# A nanobody on the helical face of a plasmid stabilization protein

The surface this nanobody covers is formed by two helical stretches and a neighboring strand of its target, a plasmid stabilization protein from Bacteroidota. Nonpolar side chains lie there among polar and charged ones. All structures and binding effects described here are computed rather than measured.

Target sequence: MVTNNIEIVWTKPAQNQLREIYKYISKESIQNATRVINDLTHAVANIANHPEKHKIDQYKTDNDGTYRASEKHHFRVSYRNENQIIRILRIRHTKMNP

Starting nanobody sequence: AVQLQASGGGFVQPGGSLRLSCAASGFTSTINAVGWFRQAPGKEREFVSAIDRLVELAYYADSVKGRFTISRDNSKNTVYLQMNSLRAEDTATYYCAASHDVIASSVEEYDYWGQGTQVTVSS

This is the structural model for those sequences.
Amino acid sequence: MVTNNIEIVWTKPAQNQLREIYKYISKESIQNATRVINDLTHAVANIANHPEKHKIDQYKTDNDGTYRASEKHHFRVSYRNENQIIRILRIRHTKMNP
Amino acid sequence: AVQLQASGGGFVQPGGSLRLSCAASGFTSTINAVGWFRQAPGKEREFVSAIDRLVELAYYADSVKGRFTISRDNSKNTVYLQMNSLRAEDTATYYCAASHDVIASSVEEYDYWGQGTQVTVSS
């Protein structure tokens, strides 16, 4: 979902991490894995509506204020907001490396 | 808008094979799942198979697992369904569909639909 001409770009590492999350959860429940992955991707799409709503990523060294993070389902989505482009950098479980 | 062009249907004998193609055009940058549904006369449209761009995963209805293989050629923006070991019950109109959701498998989750291509398996 794109509003206000803001583009969301998924980096390859973020895509790989999303796939690994799906595979991990699906060992227990395909239905739950599907729900979690769709909730995560919808949360990402919603970042374009409110790009500065989420906290600055406190774990990013040399952060000039453009690196932010959002959390959903115990996963942290790290992204960089540079005006019209939001780049999804990383998705990690909150009990693992942030 | 997204346009989907399905092709490759035809007539085959039981045990035969067909390959369906779905070419996507238009504004496709937010499409995640592309897949196939089928509908026999008098029945509801049912999920067959789909492939997801973001998670890079192919998934199948139980009735076609092991016989059908879905694949994607990103350079041609085209998805293929290789159908092997075809049976009479595979006879249907096959529809290509695309979704903004990931891992979508229900009709309600699919936003765009192509025209159908007929697959007929007859002994």
């Amino acid at each position: 979902m794109v509003t206000n001409n803001i583009e969301i770009v998924w980096t390859k590492p973020a895509q790989n991490q999303l796939r690994e999350i799906y595979k991990y959860i699906s060992k227990e429940s395909i239905q739950n894995a599907t729900r979690v992955i769709n909730d995560l991707t919808h949360a990402v799409a919603n970042i374009a509506n409110h790009p500065e709503k989420h906290k600055i990523d406190q774990y990013k060294t040399d952060n000039d204020g453009t690196y932010r993070a959002s959390e959903k389902h115990h996963f942290r989505v790290s992204y960089r907001n540079e005006n019209q482009i939001i780049r999804i950098l990383r998705i990690r479980h909150t009990k693992m490396n942030p | 808008a997204v346009q989907l062009q399905a092709s490759g249907g035809g007539f085959v004998q039981p045990g035969g094979s067909l390959r369906l193609s779905c070419a996507a055009s238009g504004f496709t940058s937010t499409i995640n799942a592309v897949g196939w549904f089928r509908q026999a006369p008098g029945k509801e449209r049912e999920f067959v198979s789909a492939i997801d761009r973001l998670v890079e995963l192919a998934y199948y209805a139980d009735s076609v697992k092991g016989r059908f293989t879905i694949s994607r050629d990103n350079s041609k923006n085209t998805v293929y369904l290789q159908m092997n070991s075809l049976r009479a019950e595979d006879t249907a109109t096959y529809y290509c569909a695309a979704s903004h959701d990931v891992i979508a498998s229900s009709v309600e989750e699919y936003d765009y639909w192509g025209q159908g291509t007929q697959v007929t398996v007859s002994s």

Residues are numbered sequentially along each chain, not by an antibody scheme. The target's strand carries E7, I8 and W10, its first helix K12, Q15, L18, R19 and Y22, and its second helix T34, I37, N38, T41 and A45. The nanobody's binding loops are CDR1, CDR2 and CDR3. Each variant is made from the best design so far, called the parent, and is compared with it.

## CDR2 and CDR3 against the helices

L54A shortens a CDR2 leucine that rests against the target's W10, Q15, L18 and T41. All told, the L54A variant is predicted to bind the target more weakly, and the parent stays. The variant cannot be placed on the target with confidence, so its contacts are unknown. Leucine reaches a spot where the strand and both helices meet, and the lone methyl group of alanine probably leaves that space unfilled.

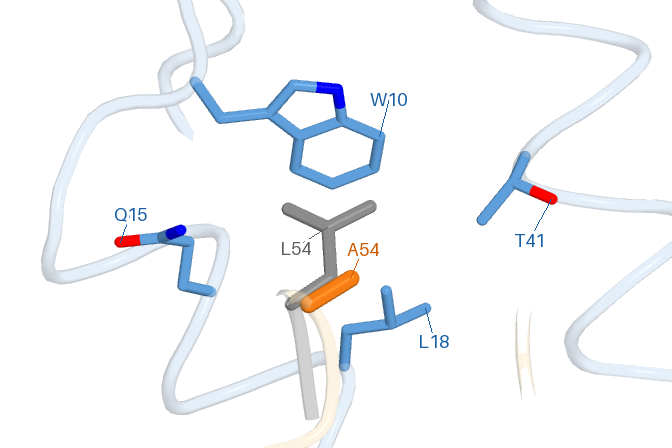
L54A laid onto the parent's pose, with the old side chain in gray, the new one in orange, and target residues W10, Q15, L18 and T41 in blue. Only one of the repeated predictions is pictured each time, with dashes for its possible hydrogen bonds; the text counts only contacts that most of the models share.

I103W puts tryptophan in place of a CDR3 isoleucine that lies against the target's Y22 and T34. When binding to the target is modelled, this variant binds less strongly than the parent and is set aside. No reliable arrangement of the complex emerges. Both side chains are hydrophobic, so the likely difficulty is fitting a broad, rigid ring into the space.

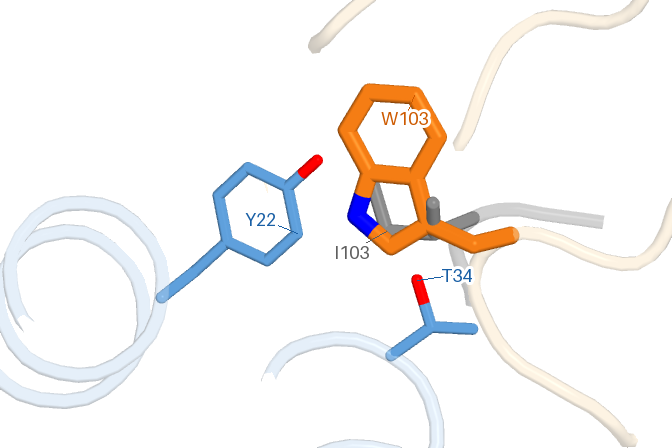
I103W beside target residues Y22 and T34.

V55Y/D101S alters both loops. In the parent, V55 of CDR2 touches the target's L18 and R19, while D101 of CDR3 touches N38 and hydrogen bonds to H42. The expectation from the model is that V55Y/D101S weakens binding, so neither change is kept. The variant's position on the target is uncertain. Tyrosine may crowd the first helix, or serine may offer the second too little contact, but the pair does not separate these possibilities.

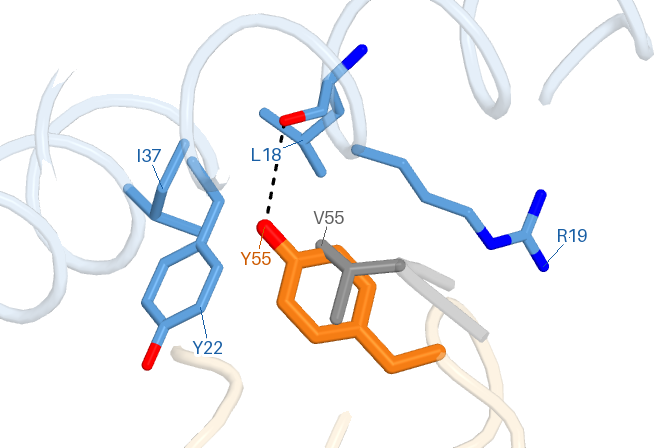
V55Y with target residues L18, R19, Y22 and I37.

V55D/V102Q makes two valines polar. V55 sits on the target's L18 and R19, and V102 of CDR3 lies against I37, N38 and T41, with a backbone hydrogen bond to N38. Here is the call for V55D/V102Q: predicted binding is down, and both valines stay. The model settles on no dependable pose. Burying a carboxylate or an amide costs its interactions with water, a penalty that either change could incur here.

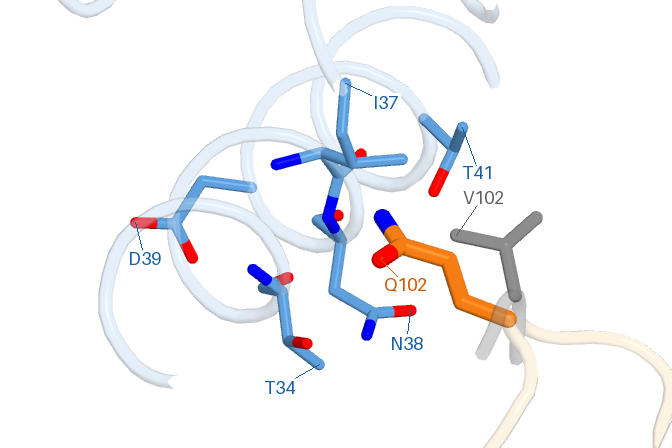
V102Q laid onto the parent's pose, among target residues T34, I37, N38, D39 and T41.

## The contacts around target Y22 and N38

L57S/D101K replaces a CDR2 leucine that touches the target's Y22, and reverses the charge of the CDR3 aspartate next to N38 and H42. All told, the L57S/D101K variant is expected to bind more strongly, and it becomes the parent.

S57 makes no lasting contact, and K101 lies against N38 without the hydrogen bond to H42. CDR1 now joins the interface: S29 touches the target's I8 and hydrogen bonds to its backbone, while T30 meets A45. The nanobody's V102 stops packing against N38 but keeps its backbone hydrogen bond. The gain may come from this shift in seating, though this variant alone cannot assign it to either change.

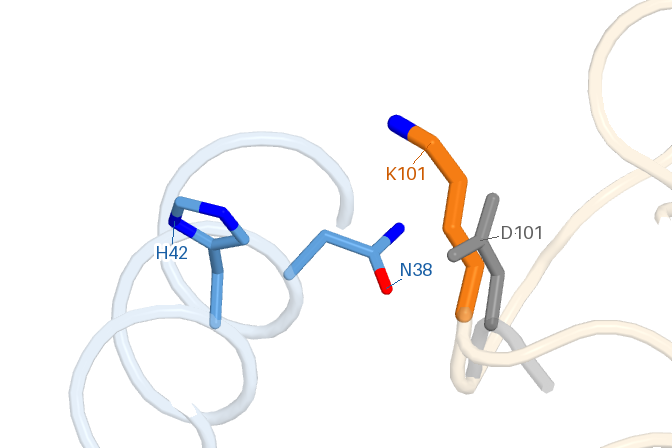
D101K next to target residues N38 and H42.

K101D returns the lysine resting on the target's N38 to aspartate, leaving S57 in place. Assessed for binding in the model, this variant binds far less strongly than the parent, so K101 is carried forward. There is no trustworthy pose to inspect. The comparison does isolate position 101: with serine at 57, lysine is strongly favored over aspartate. Its long aliphatic stem, its positive charge or both may be responsible.

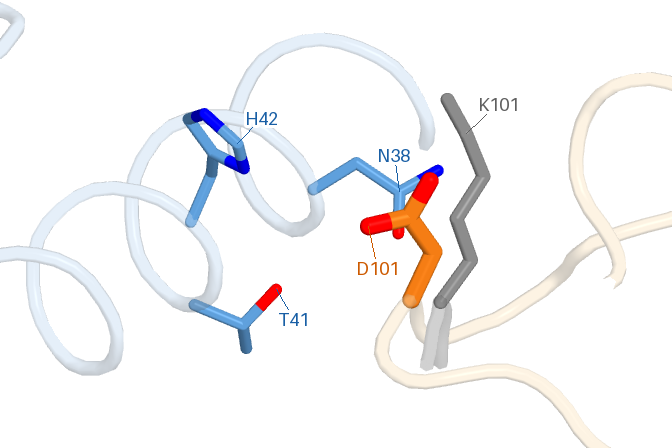
K101D with target residues N38, T41 and H42.

## From the strand edge across the helical face

S29Y/T30I enlarges two CDR1 residues. S29 touches the target's E7 and I8 and hydrogen bonds to the I8 backbone, and T30 touches A45. The prediction is that S29Y/T30I weakens binding, and the parent is retained. Y29 touches only E7, and I30 has no consistent partner. The lost contacts with I8 and A45 plausibly account for the drop, although the share of each change is unknown.

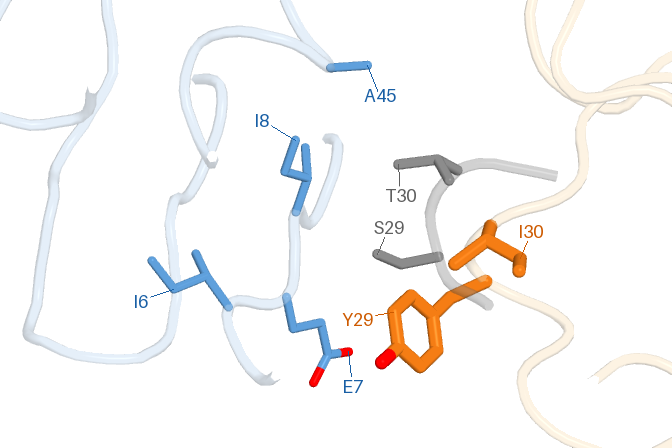
S29Y/T30I with target residues I6, E7, I8 and A45.

E56Y/I103T changes a CDR2 glutamate and a CDR3 isoleucine. E56 forms salt bridges with the target's K12 and R19 in the starting design but has no stable contact in this parent, where I103 rests on Y22. The call for E56Y/I103T is that computed binding is sharply down, and both changes are dropped. The variant has no well-defined placement. It may suffer from losing a negative charge near basic residues, from losing nonpolar surface against Y22, or from both.

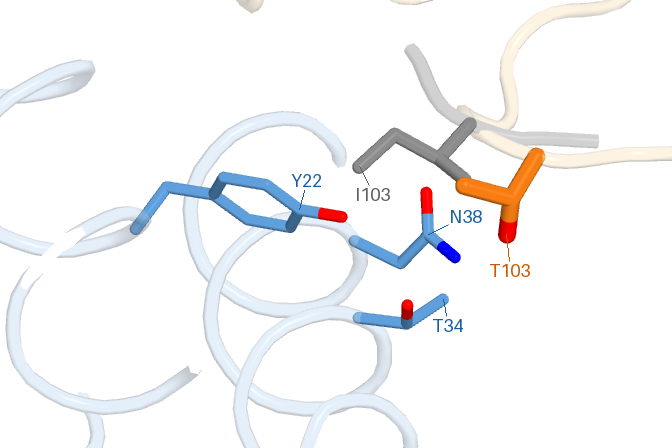
I103T with target residues Y22, T34 and N38.

V55E introduces a charge at the CDR2 valine, which in this parent contacts the target's L18 and Y22. All told, the V55E variant is predicted to bind much more weakly, so valine stays. No convincing complex is obtained. Although the target's R19 is nearby, this position faces a leucine and an aromatic ring, which probably cannot repay the cost of stripping water from a carboxylate. The earlier variant containing V55D fits that reading.

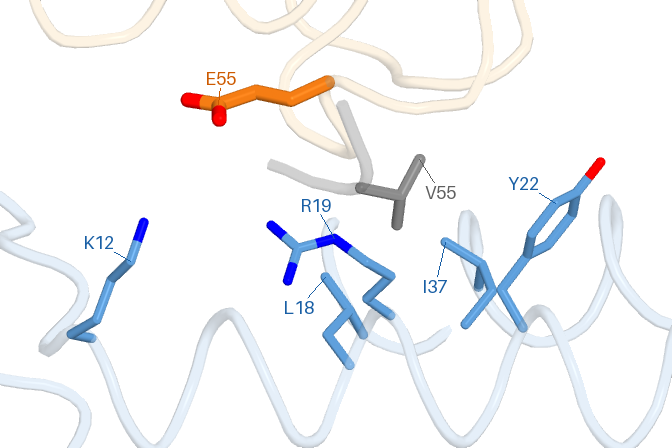
V55E laid onto the parent's pose, with target residues K12, L18, R19, Y22 and I37.

V102A/I103V trims adjacent CDR3 side chains. V102 has a backbone hydrogen bond to the target's N38, and I103 leans on Y22. In the computed assessment, this variant binds far less strongly than the parent and is not kept. Its contacts cannot be read with confidence. Both residues remain nonpolar, which suggests that size and shape also matter at one or both positions.

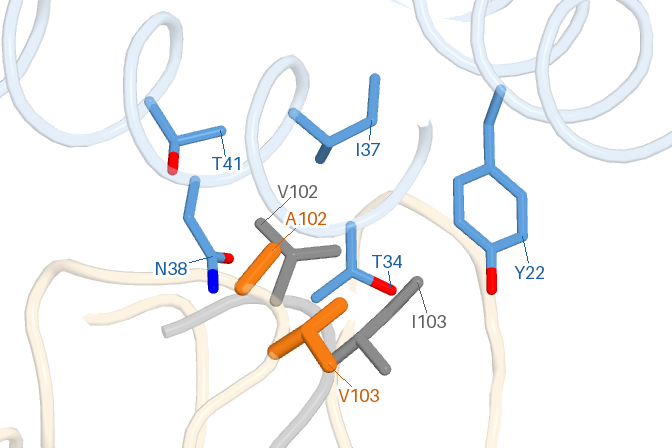
V102A/I103V facing target residues Y22, T34, I37, N38 and T41.

## CDR1 beside the strand

N32H changes a CDR1 asparagine that has no regular contact with the target. The model's estimate is that N32H strengthens binding, and this variant becomes the parent. H32 only grazes the target's W10 and T41. Its ring may help fill the edge of the patch occupied by the nanobody's L54, but such faint contacts do not explain the gain well.

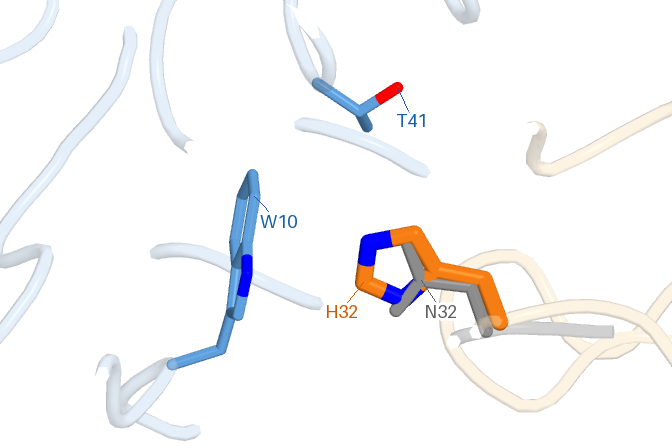
N32H near target residues W10 and T41.

S29F puts an aromatic ring in place of the serine that touches the target's I8 and hydrogen bonds to its backbone. Here is the call for S29F: predicted binding is about flat, and the parent keeps serine. F29 lies against E7 and I8 without that hydrogen bond, while the nanobody's R53 gains a backbone hydrogen bond to the target's Q15. These gains may offset the loss. Since a ring is tolerated here, bulk at 29 is not a sufficient explanation for the S29Y/T30I result.

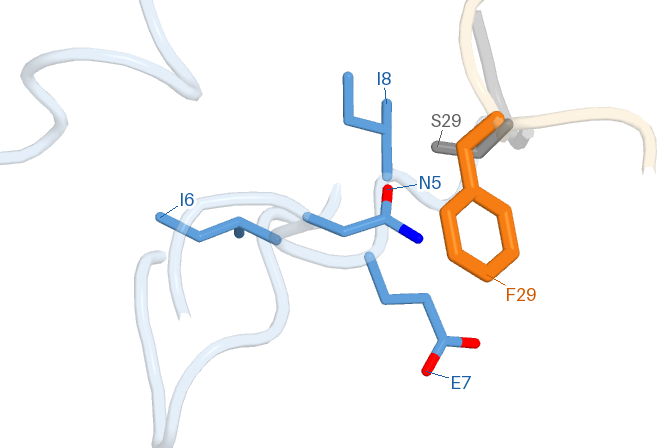
S29F alongside target residues N5, I6, E7 and I8.

## The nonpolar patch between the helices

V102I adds one carbon to the CDR3 valine that sits against the target's I37 and T41 and has a backbone hydrogen bond to N38. All told, the V102I variant binds far more weakly in the model, and valine is retained. I102 has the same partners and the same hydrogen bond, so the contacts do not explain the loss. One possibility is that the site has no room to spare.

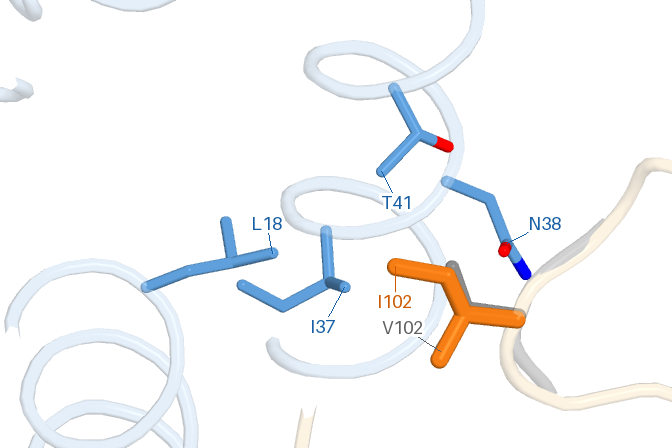
V102I among target residues L18, I37, N38 and T41.

V55I/K101T changes one residue in CDR2 and one in CDR3. V55 now touches the target's L18 and R19, with a backbone hydrogen bond to R19, and K101 lies along N38. When its binding is computed, the variant falls far below the parent and is set aside.

I55 keeps the valine's contacts and adds Y22, but T101 only brushes N38. The nanobody's T30 also loses the target's A45, and its I103 loses a backbone hydrogen bond to N38. Removing lysine is a plausible cause, given K101D, but isoleucine at 55 is not tested alone and may contribute.

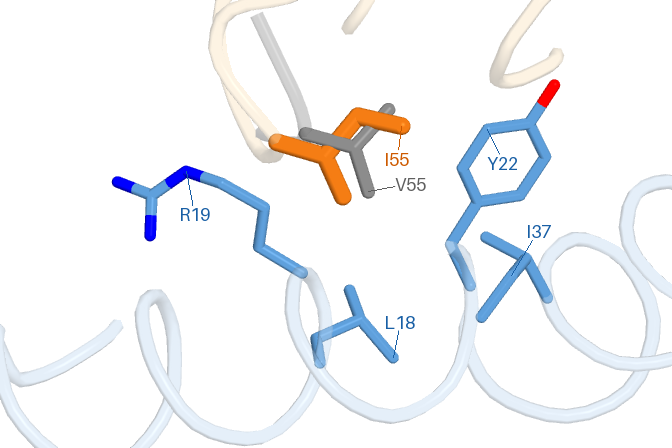
V55I with target residues L18, R19, Y22 and I37.

V55L lengthens that same valine, which contacts the target's L18 and R19, while K101 stays in place. The expectation is that V55L strengthens binding, and the change is carried into a new parent. L55 keeps those contacts and the backbone hydrogen bond to R19, and it also reaches Y22. In CDR3, I103 gains contact with the target's I37. Leucine branches farther from the backbone than valine or isoleucine does, which may let it fill this nonpolar patch without the bulk of tyrosine.

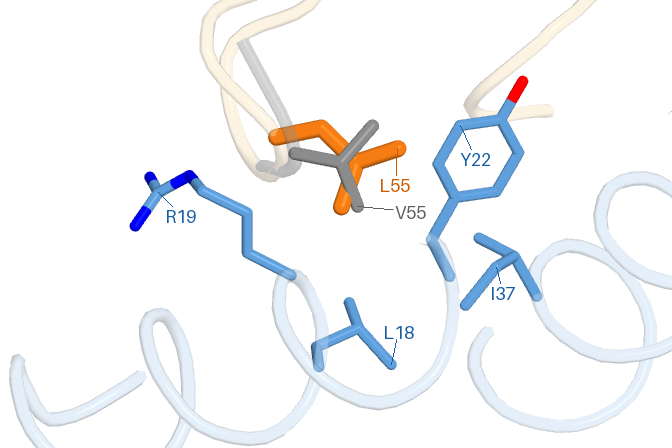
V55L with target residues L18, R19, Y22 and I37.

I103T, this time alone, replaces an isoleucine that now touches the target's Y22, T34 and I37 and has a backbone hydrogen bond to N38. The call for I103T is that modelled binding is steeply down, so isoleucine stays. T103 retains only Y22. The nanobody's V102 also loses the target's T41, although L54 picks up Q15. Threonine is smaller and more polar than isoleucine, and it probably cannot bridge the helices and hold CDR3 in place.

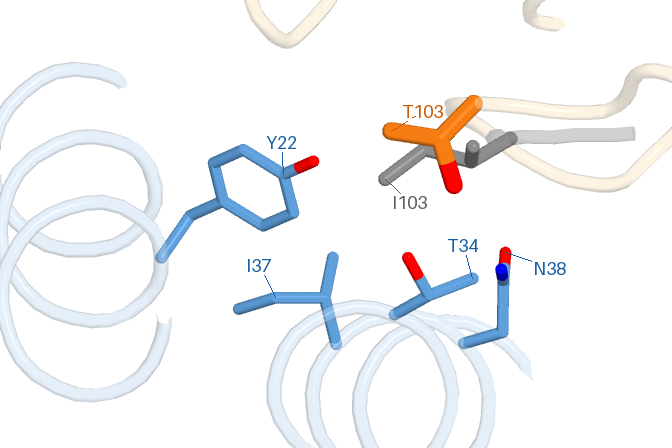
I103T among target residues Y22, T34, I37 and N38.

## The interface as a whole

The best design of the series carries N32H/V55L/L57S/D101K. It is predicted to bind far better than the starting nanobody, and its interface is modelled with confidence.

Final nanobody sequence: AVQLQASGGGFVQPGGSLRLSCAASGFTSTIHAVGWFRQAPGKEREFVSAIDRLLESAYYADSVKGRFTISRDNSKNTVYLQMNSLRAEDTATYYCAASHKVIASSVEEYDYWGQGTQVTVSS

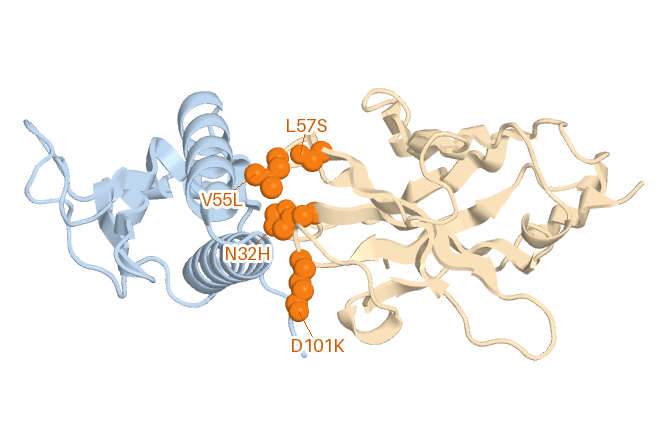
The final complex, with the target in pale blue, the nanobody in pale orange, and the side chains changed by N32H/V55L/L57S/D101K as orange spheres.

The predictions favor a binder with a core of closely fitted aliphatic side chains. Leucine at 54 covers the target's W10 and L18, and leucine at 55 covers L18, R19 and Y22. Valine at 102 fits against I37 and T41, while isoleucine at 103 spans Y22, T34 and I37. Backbone hydrogen bonds to the target's R19 and N38 accompany this packing.

Around that core, they favor lysine at 101 against the target's N38, and histidine at 32 despite its lack of a firm contact. The nanobody's E56 forms salt bridges with K12 and R19, and its T30 touches A45, though neither is tested alone. Position 29 accepts serine or phenylalanine beside the strand, and serine serves at 57 without any demonstrated benefit of its own.

The changes to avoid, by these predictions, are alanine at 54, negative charge at 55 or 101, isoleucine at 102, tryptophan or threonine at 103, and trimming 102 and 103 together. On this surface, the predicted preference is for nonpolar side chains whose size and branching suit each site.